User: Which surface does this nanobody cover on the small subunit of glycerol dehydratase reactivation factor from Fusobacteriaceae?
Target: MDNRPNITLFCSDNIDREYINEILWGIEEEEIPYLLKIVPSKEVVKENYVSGTLEIGIGVLENGDALLTTRKYDKEYIQKANIFVEKNKLRDLGSNGARLVKGLPLR
Starting binder, numbered sequentially: QVQLQESGGGLVQAGGSLRLSCAASGRTRRIVASGWFRKAPGKEREFVAAIGYSRGRRYYADSVKGRFAFSRDNAKNTVYLQMNSLKPEDTAVYYCVAFTEVLFGVGFRSVDGYWGQGTQVTVSS

Backbone model:
Amino acid sequence: MDNRPNITLFCSDNIDREYINEILWGIEEEEIPYLLKIVPSKEVVKENYVSGTLEIGIGVLENGDALLTTRKYDKEYIQKANIFVEKNKLRDLGSNGARLVKGLPLR
Amino acid sequence: QVQLQESGGGLVQAGGSLRLSCAASGRTRRIVASGWFRKAPGKEREFVAAIGYSRGRRYYADSVKGRFAFSRDNAKNTVYLQMNSLKPEDTAVYYCVAFTEVLFGVGFRSVDGYWGQGTQVTVSS
Repeated sequence: MDNRPNITLFCSDNIDREYINEILWGIEEEEIPYLLKIVPSKEVVKENYVSGTLEIGIGVLENGDALLTTRKYDKEYIQKANIFVEKNKLRDLGSNGARLVKGLPLR
Repeated sequence: QVQLQESGGGLVQAGGSLRLSCAASGRTRRIVASGWFRKAPGKEREFVAAIGYSRGRRYYADSVKGRFAFSRDNAKNTVYLQMNSLKPEDTAVYYCVAFTEVLFGVGFRSVDGYWGQGTQVTVSS
């Protein structure tokens, strides 16, 4: 089976993993594989999580902002939600990442 | 940056049980999954079991399904492999692996990780 385009999530290593679970559940509900990597905070930059063949990605910054973007998008992010104070938006942010992979309208 | 300490290996008769442990130290917040692999003499290293940390999904090789159970104690940064109904063909050096980058989805696919030194499991007839 060919690897379909994946979504990439880079998360700053100061973030407890439980805070991104809703994002991951949103991706999984859309049945899209995702690459998960925990990295130093300074490495959570757009150039890293949407570089090369990585077309669609989410960066979770040290301050808790989760940023959804694509490699070719001309701004920093398409959608943002803070994992600490906007928990109710996290499932949709993950789902929208996966919907970008599928070419579906965002929620 | 991640150090792993395996324990629990040994000699056991066929049909018996062992529990392997793997304690992680260092930059453990970067671990997204843990796994067990084994290497038997004359064979290639093979996947045994894995657990993803975010969703707690467990993955098993067909040869061990129903006999082995993978579990995790997050508070102790320790994972366990309970091995029941052991067979001589389970004899191998068992390696714990902590993964910092994993492709999740329709299956478990590790990219790379930190490896323990291995623990010998020997199952006699």

Advisor: It covers a helix spanning Arg17 to Glu28, strand residues Tyr34 to Ile38, and nearby loops. All structures and binding outcomes here are computed predictions, not measurements.

User: Tell me whether T28S with L103H affects binding.

Advisor: It seems to: predicted binding weakens. In CDR3, binder Leu103 rests against target Asn6, Pro33, Tyr34 and Leu35, while CDR1's Thr28 only grazes target Arg17. Polar histidine may suit that largely nonpolar patch poorly, but the candidate has no reliable pose and neither mutation is isolated.

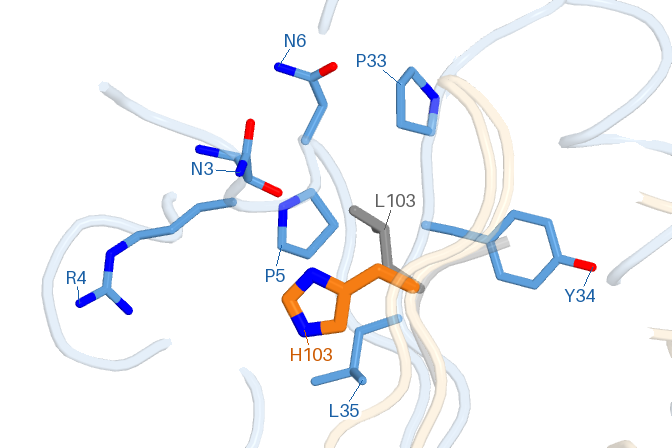
L103H near target Asn6, Pro33, Tyr34 and Leu35, with the old side chain gray, the new orange and target residues blue. Only one of the repeated predictions is pictured each time, with dashes for its possible hydrogen bonds; some don't hold up in repeat predictions, and the text doesn't count them.

User: Relative to the incumbent, is I31D with F104L tighter or looser?

Advisor: Neither; predicted affinity is similar. Binder Asp31 adds a salt bridge to target Arg17, and Leu104 keeps phenylalanine's backbone hydrogen bond to target Tyr34 and packing against Tyr34 and Leu36. However, binder Arg29 loses its salt bridge to target Asp16, perhaps offsetting the gain. The starting design stays.

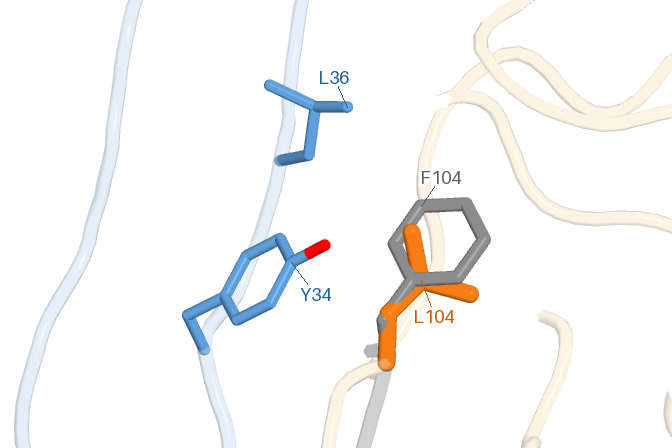
F104L beside target Tyr34 and Leu36.

User: True or false: F104W strengthens binding.

Advisor: False; predicted binding gets weaker. Binder Phe104 fits against target Tyr34 and Leu36, whereas tryptophan yields no dependable pose. Its larger ring may be hard to accommodate there.

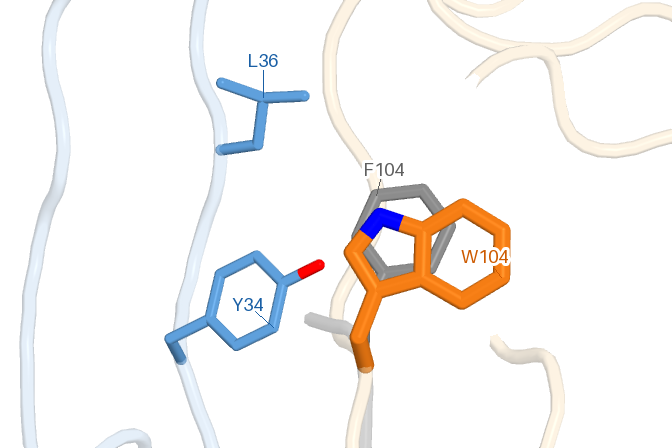
F104W beside target Tyr34 and Leu36.

User: Does G52I affect binding?

Advisor: It seems to: modelled binding weakens. Binder Gly52 in CDR2 has no lasting target contact, and the mutant cannot be placed confidently. Contacts don't explain this, though a branched side chain might distort the loop.

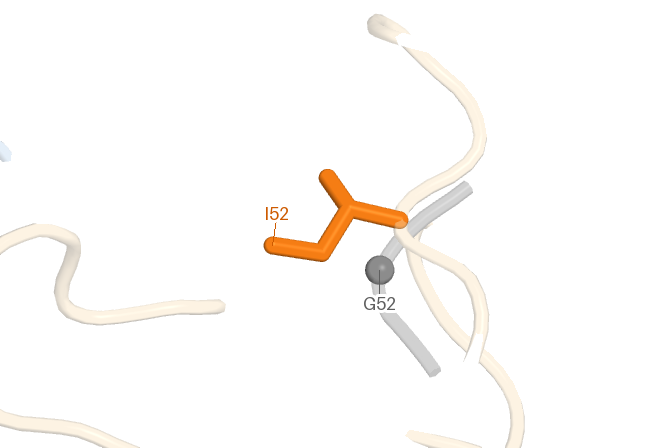
G52I, with no target residue close enough to draw.

User: Is S54A tighter or looser?

Advisor: Much tighter, by prediction, and it becomes the incumbent. Binder Ser54 only brushes the target, while alanine packs against Arg17 and Ile20 on the helix. Neighbouring binder Arg55 gains a hydrogen bond to target Asn21 and packing against Leu24. In this setting, the methyl group apparently helps seat CDR2.

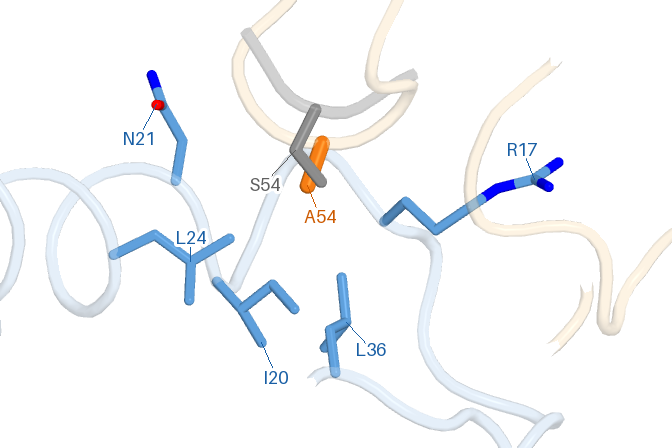
S54A among target Arg17, Ile20, Asn21, Leu24 and Leu36.

User: True or false: adding Y53H strengthens binding.

Advisor: False; predicted binding is essentially unchanged. Binder Tyr53 leans on target Arg17, and histidine keeps that contact while adding a hydrogen bond. The bond may merely replace one with water. The mutation is not kept.

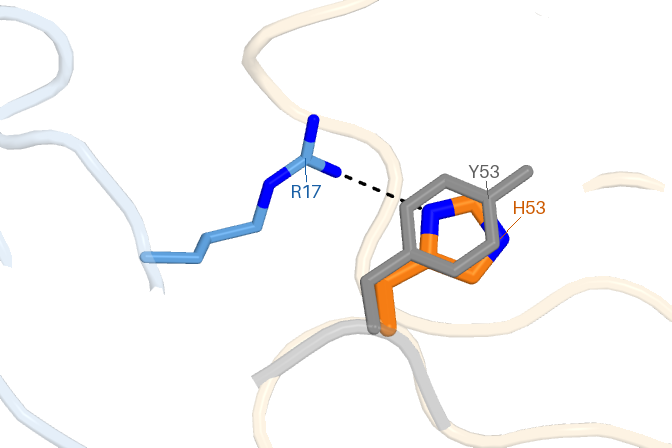
Y53H beside target Arg17.

User: Tell me whether R29S with F104W affects binding.

Advisor: It seems to: predicted binding weakens greatly. In the incumbent, binder Arg29 hydrogen-bonds to target Asp13's backbone, which short serine probably cannot reach. With no trustworthy pose and tryptophan already unfavorable alone, serine's share is uncertain.

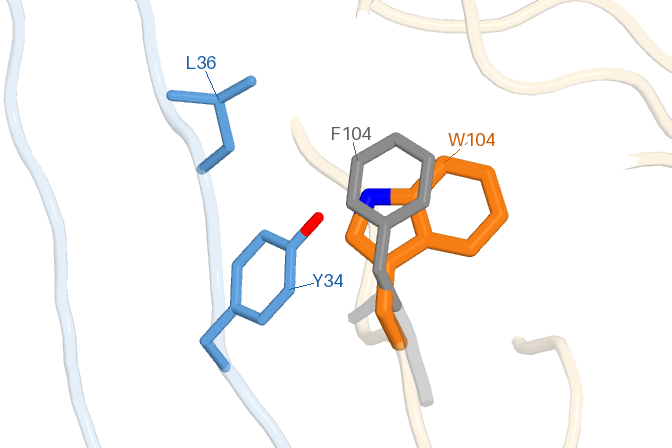
F104W next to target Tyr34 and Leu36.

User: Is T100Y tighter or looser than the incumbent?

Advisor: Looser, as modelled. Binder Thr100 in CDR3 skims target Leu36, Lys37 and Ile38; tyrosine merely skims Leu36 and Lys37. The ring finds no real packing, but the contacts don't explain the decline.

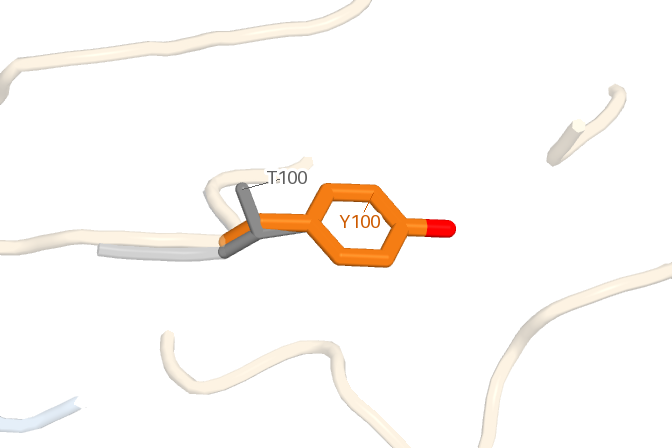
T100Y, with no target residue near enough to show.

User: True or false: R55G with F104W strengthens binding.

Advisor: False; predicted binding gets far weaker. Binder Arg55 lies along target Asn21, Leu24, Trp25 and Glu28, forming a salt bridge with Glu28. Glycine offers only a backbone hydrogen bond to Asn21. Binder Trp104 holds target Tyr34 but loses Leu36, so both mutations may contribute.

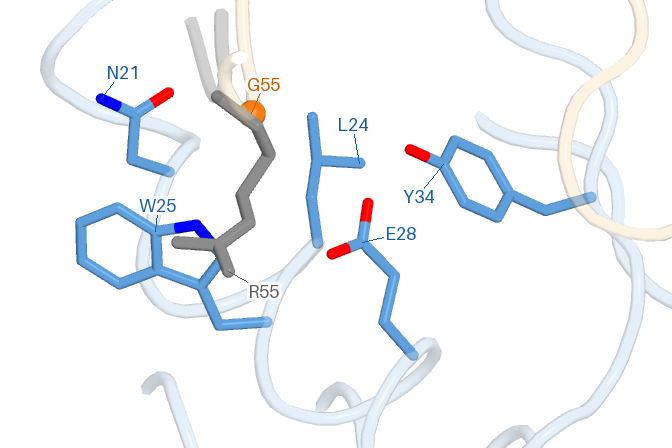
R55G near target Asn21, Leu24, Trp25 and Glu28.

User: Does R55Y with T100V affect binding?

Advisor: It seems to: computed binding drops sharply. Binder Tyr55 still packs against target Leu24 and Trp25 but loses Asn21 and Glu28, while Val100 makes no stable contact. The pose shifts, and binder Arg30 lets go of target Asp13, Ile38 and Pro40. Bulk may be no substitute for arginine's charge, though valine could share the blame.

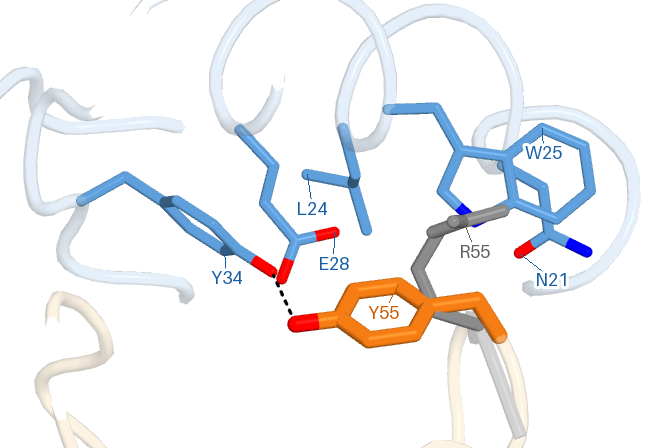
R55Y near target Asn21, Leu24, Trp25 and Glu28.

User: Is R30S with F104W tighter or looser?

Advisor: Far looser, by prediction. Binder Arg30 pairs with target Asp13 and packs against Ile38 and Pro40; serine lacks both the charge and the length. No credible pose emerges, and tryptophan again clouds the cause.

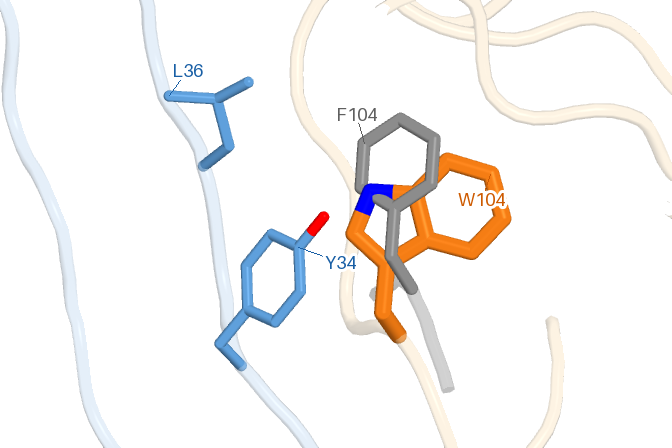
F104W alongside target Tyr34 and Leu36.

User: True or false: G105Y strengthens binding.

Advisor: False; expected binding gets much weaker. Binder Gly105 in CDR3 lightly touches target Pro33, and tyrosine leaves the pose unresolved. The loop may need glycine's small size or flexibility.

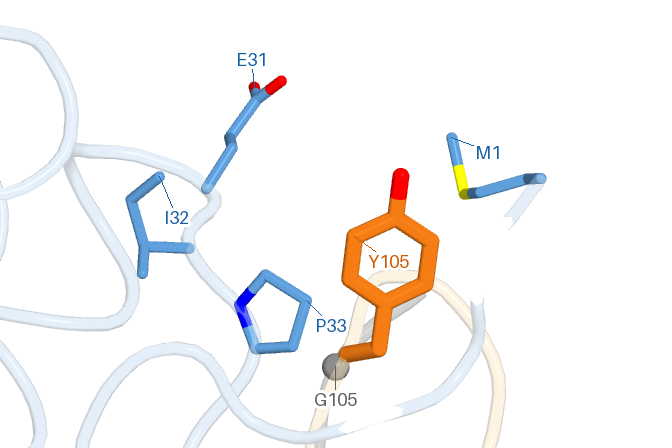
G105Y near target Glu31, Ile32 and Pro33.

User: Tell me whether Y53L with A54S affects binding.

Advisor: It seems to: predicted binding improves, making this the incumbent. Binder Leu53 packs against target Arg17, as tyrosine does. Restored Ser54 trades alanine's packing for a backbone hydrogen bond to target Asn21, while binder Arg55 loses its own bond there. Framework Arg72 no longer sits near the like-charged target Arg17, which may ease repulsion. Only Y53L now differs from the start, so leucine accounts for the gain over that design.

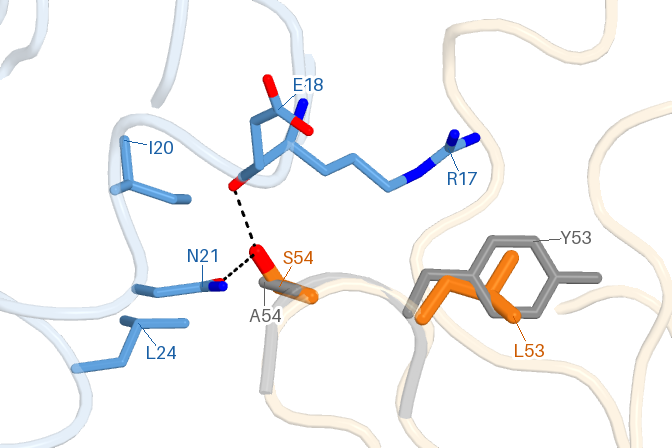
Y53L and A54S near target Arg17, Ile20, Asn21 and Leu24.

User: Relative to this incumbent, is R30S with R55G tighter or looser?

Advisor: Much looser, as computed. Binder Ser30 only grazes the target and Gly55 has no consistent contact, so the salt bridges to target Asp13 and Glu28 vanish. Binder Ser54 also loses target Asn21. Both CDR1 and CDR2 appear to lose their grip.

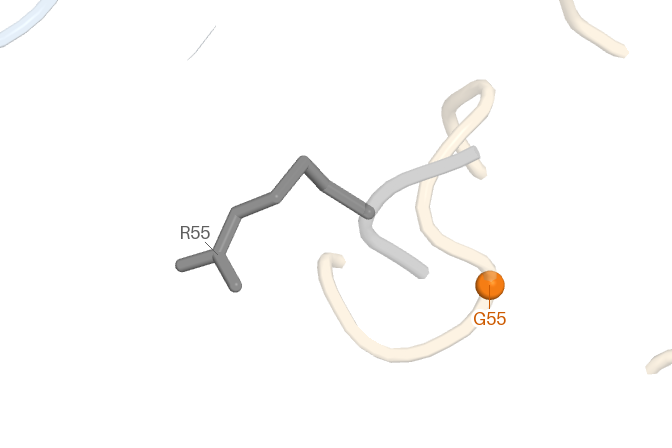
R55G, with the old binder laid onto the new pose and no target residue close enough to draw.

User: True or false: R55G with F104W strengthens this incumbent's binding.

Advisor: False; predicted binding is far weaker here too, now without a reliable pose. Binder Leu53 apparently cannot compensate for removing arginine from the target's helix while enlarging the ring against its strand.

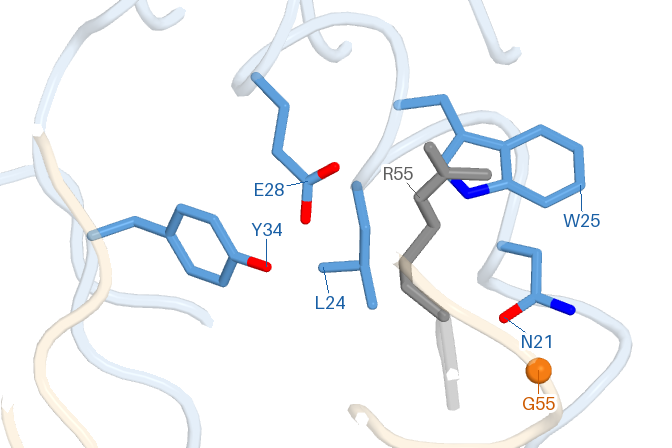
R55G beside target Asn21, Leu24, Trp25 and Glu28.

User: Does R29S with R55G affect binding?

Advisor: It seems to: predicted binding falls steeply. Binder Arg29 hydrogen-bonds to the backbone of target Asp13 and Asn14 and forms a salt bridge with Asp16; serine makes only glancing contacts. Binder Gly55 has just a backbone bond to target Asn21. Losing positive charge at these acidic sites plausibly matters, though the mutations' shares are unknown.

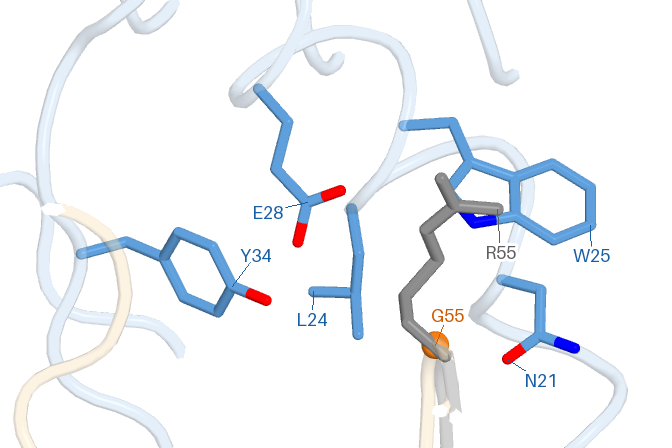
R55G alongside target Asn21, Leu24, Trp25 and Glu28.

User: Which design is best overall?

Advisor: The starting nanobody with Y53L alone, predicted to bind far better than the start, with a moderately confident interface.
Final binder: QVQLQESGGGLVQAGGSLRLSCAASGRTRRIVASGWFRKAPGKEREFVAAIGLSRGRRYYADSVKGRFAFSRDNAKNTVYLQMNSLKPEDTAVYYCVAFTEVLFGVGFRSVDGYWGQGTQVTVSS

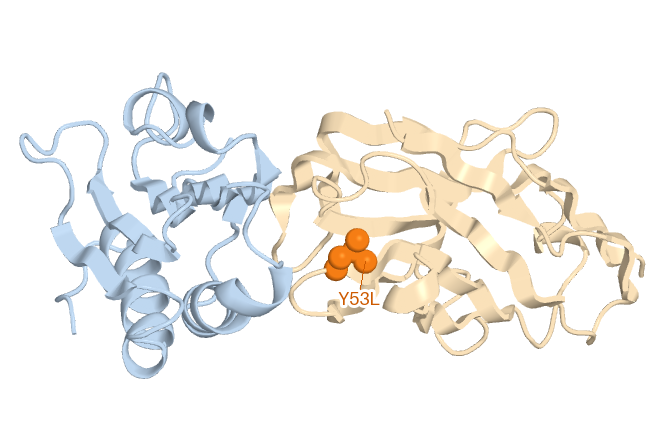
The final complex, with the target pale blue, the binder pale orange and the side chain differing from the start as orange spheres.

User: What does this target want from a binder?

Advisor: The predictions favor long, positive side chains facing its acidic residues: binder Arg29 at Asp16, Arg30 at Asp13, and Arg55 reaching over Leu24 and Trp25 to Glu28. Every candidate replacing one fares much worse, though always alongside another mutation.

Against target Arg17, they favor leucine at binder position 53, with a small neighbour at 54: serine beside leucine, or alanine beside tyrosine.

Along the target's strand, the favored design has backbone hydrogen bonds from binder Val102 and Phe104, hydrophobic packing from Val32, Leu103 and Phe104, and Glu101 paired with target Lys37. Leucine appears tolerable at binder position 104, at least alongside I31D.

The predictions disfavor tryptophan at binder position 104, tyrosine at 100, and bulky replacements for Gly52 or Gly105. An extra polar contact to target Arg17 brings no evident gain.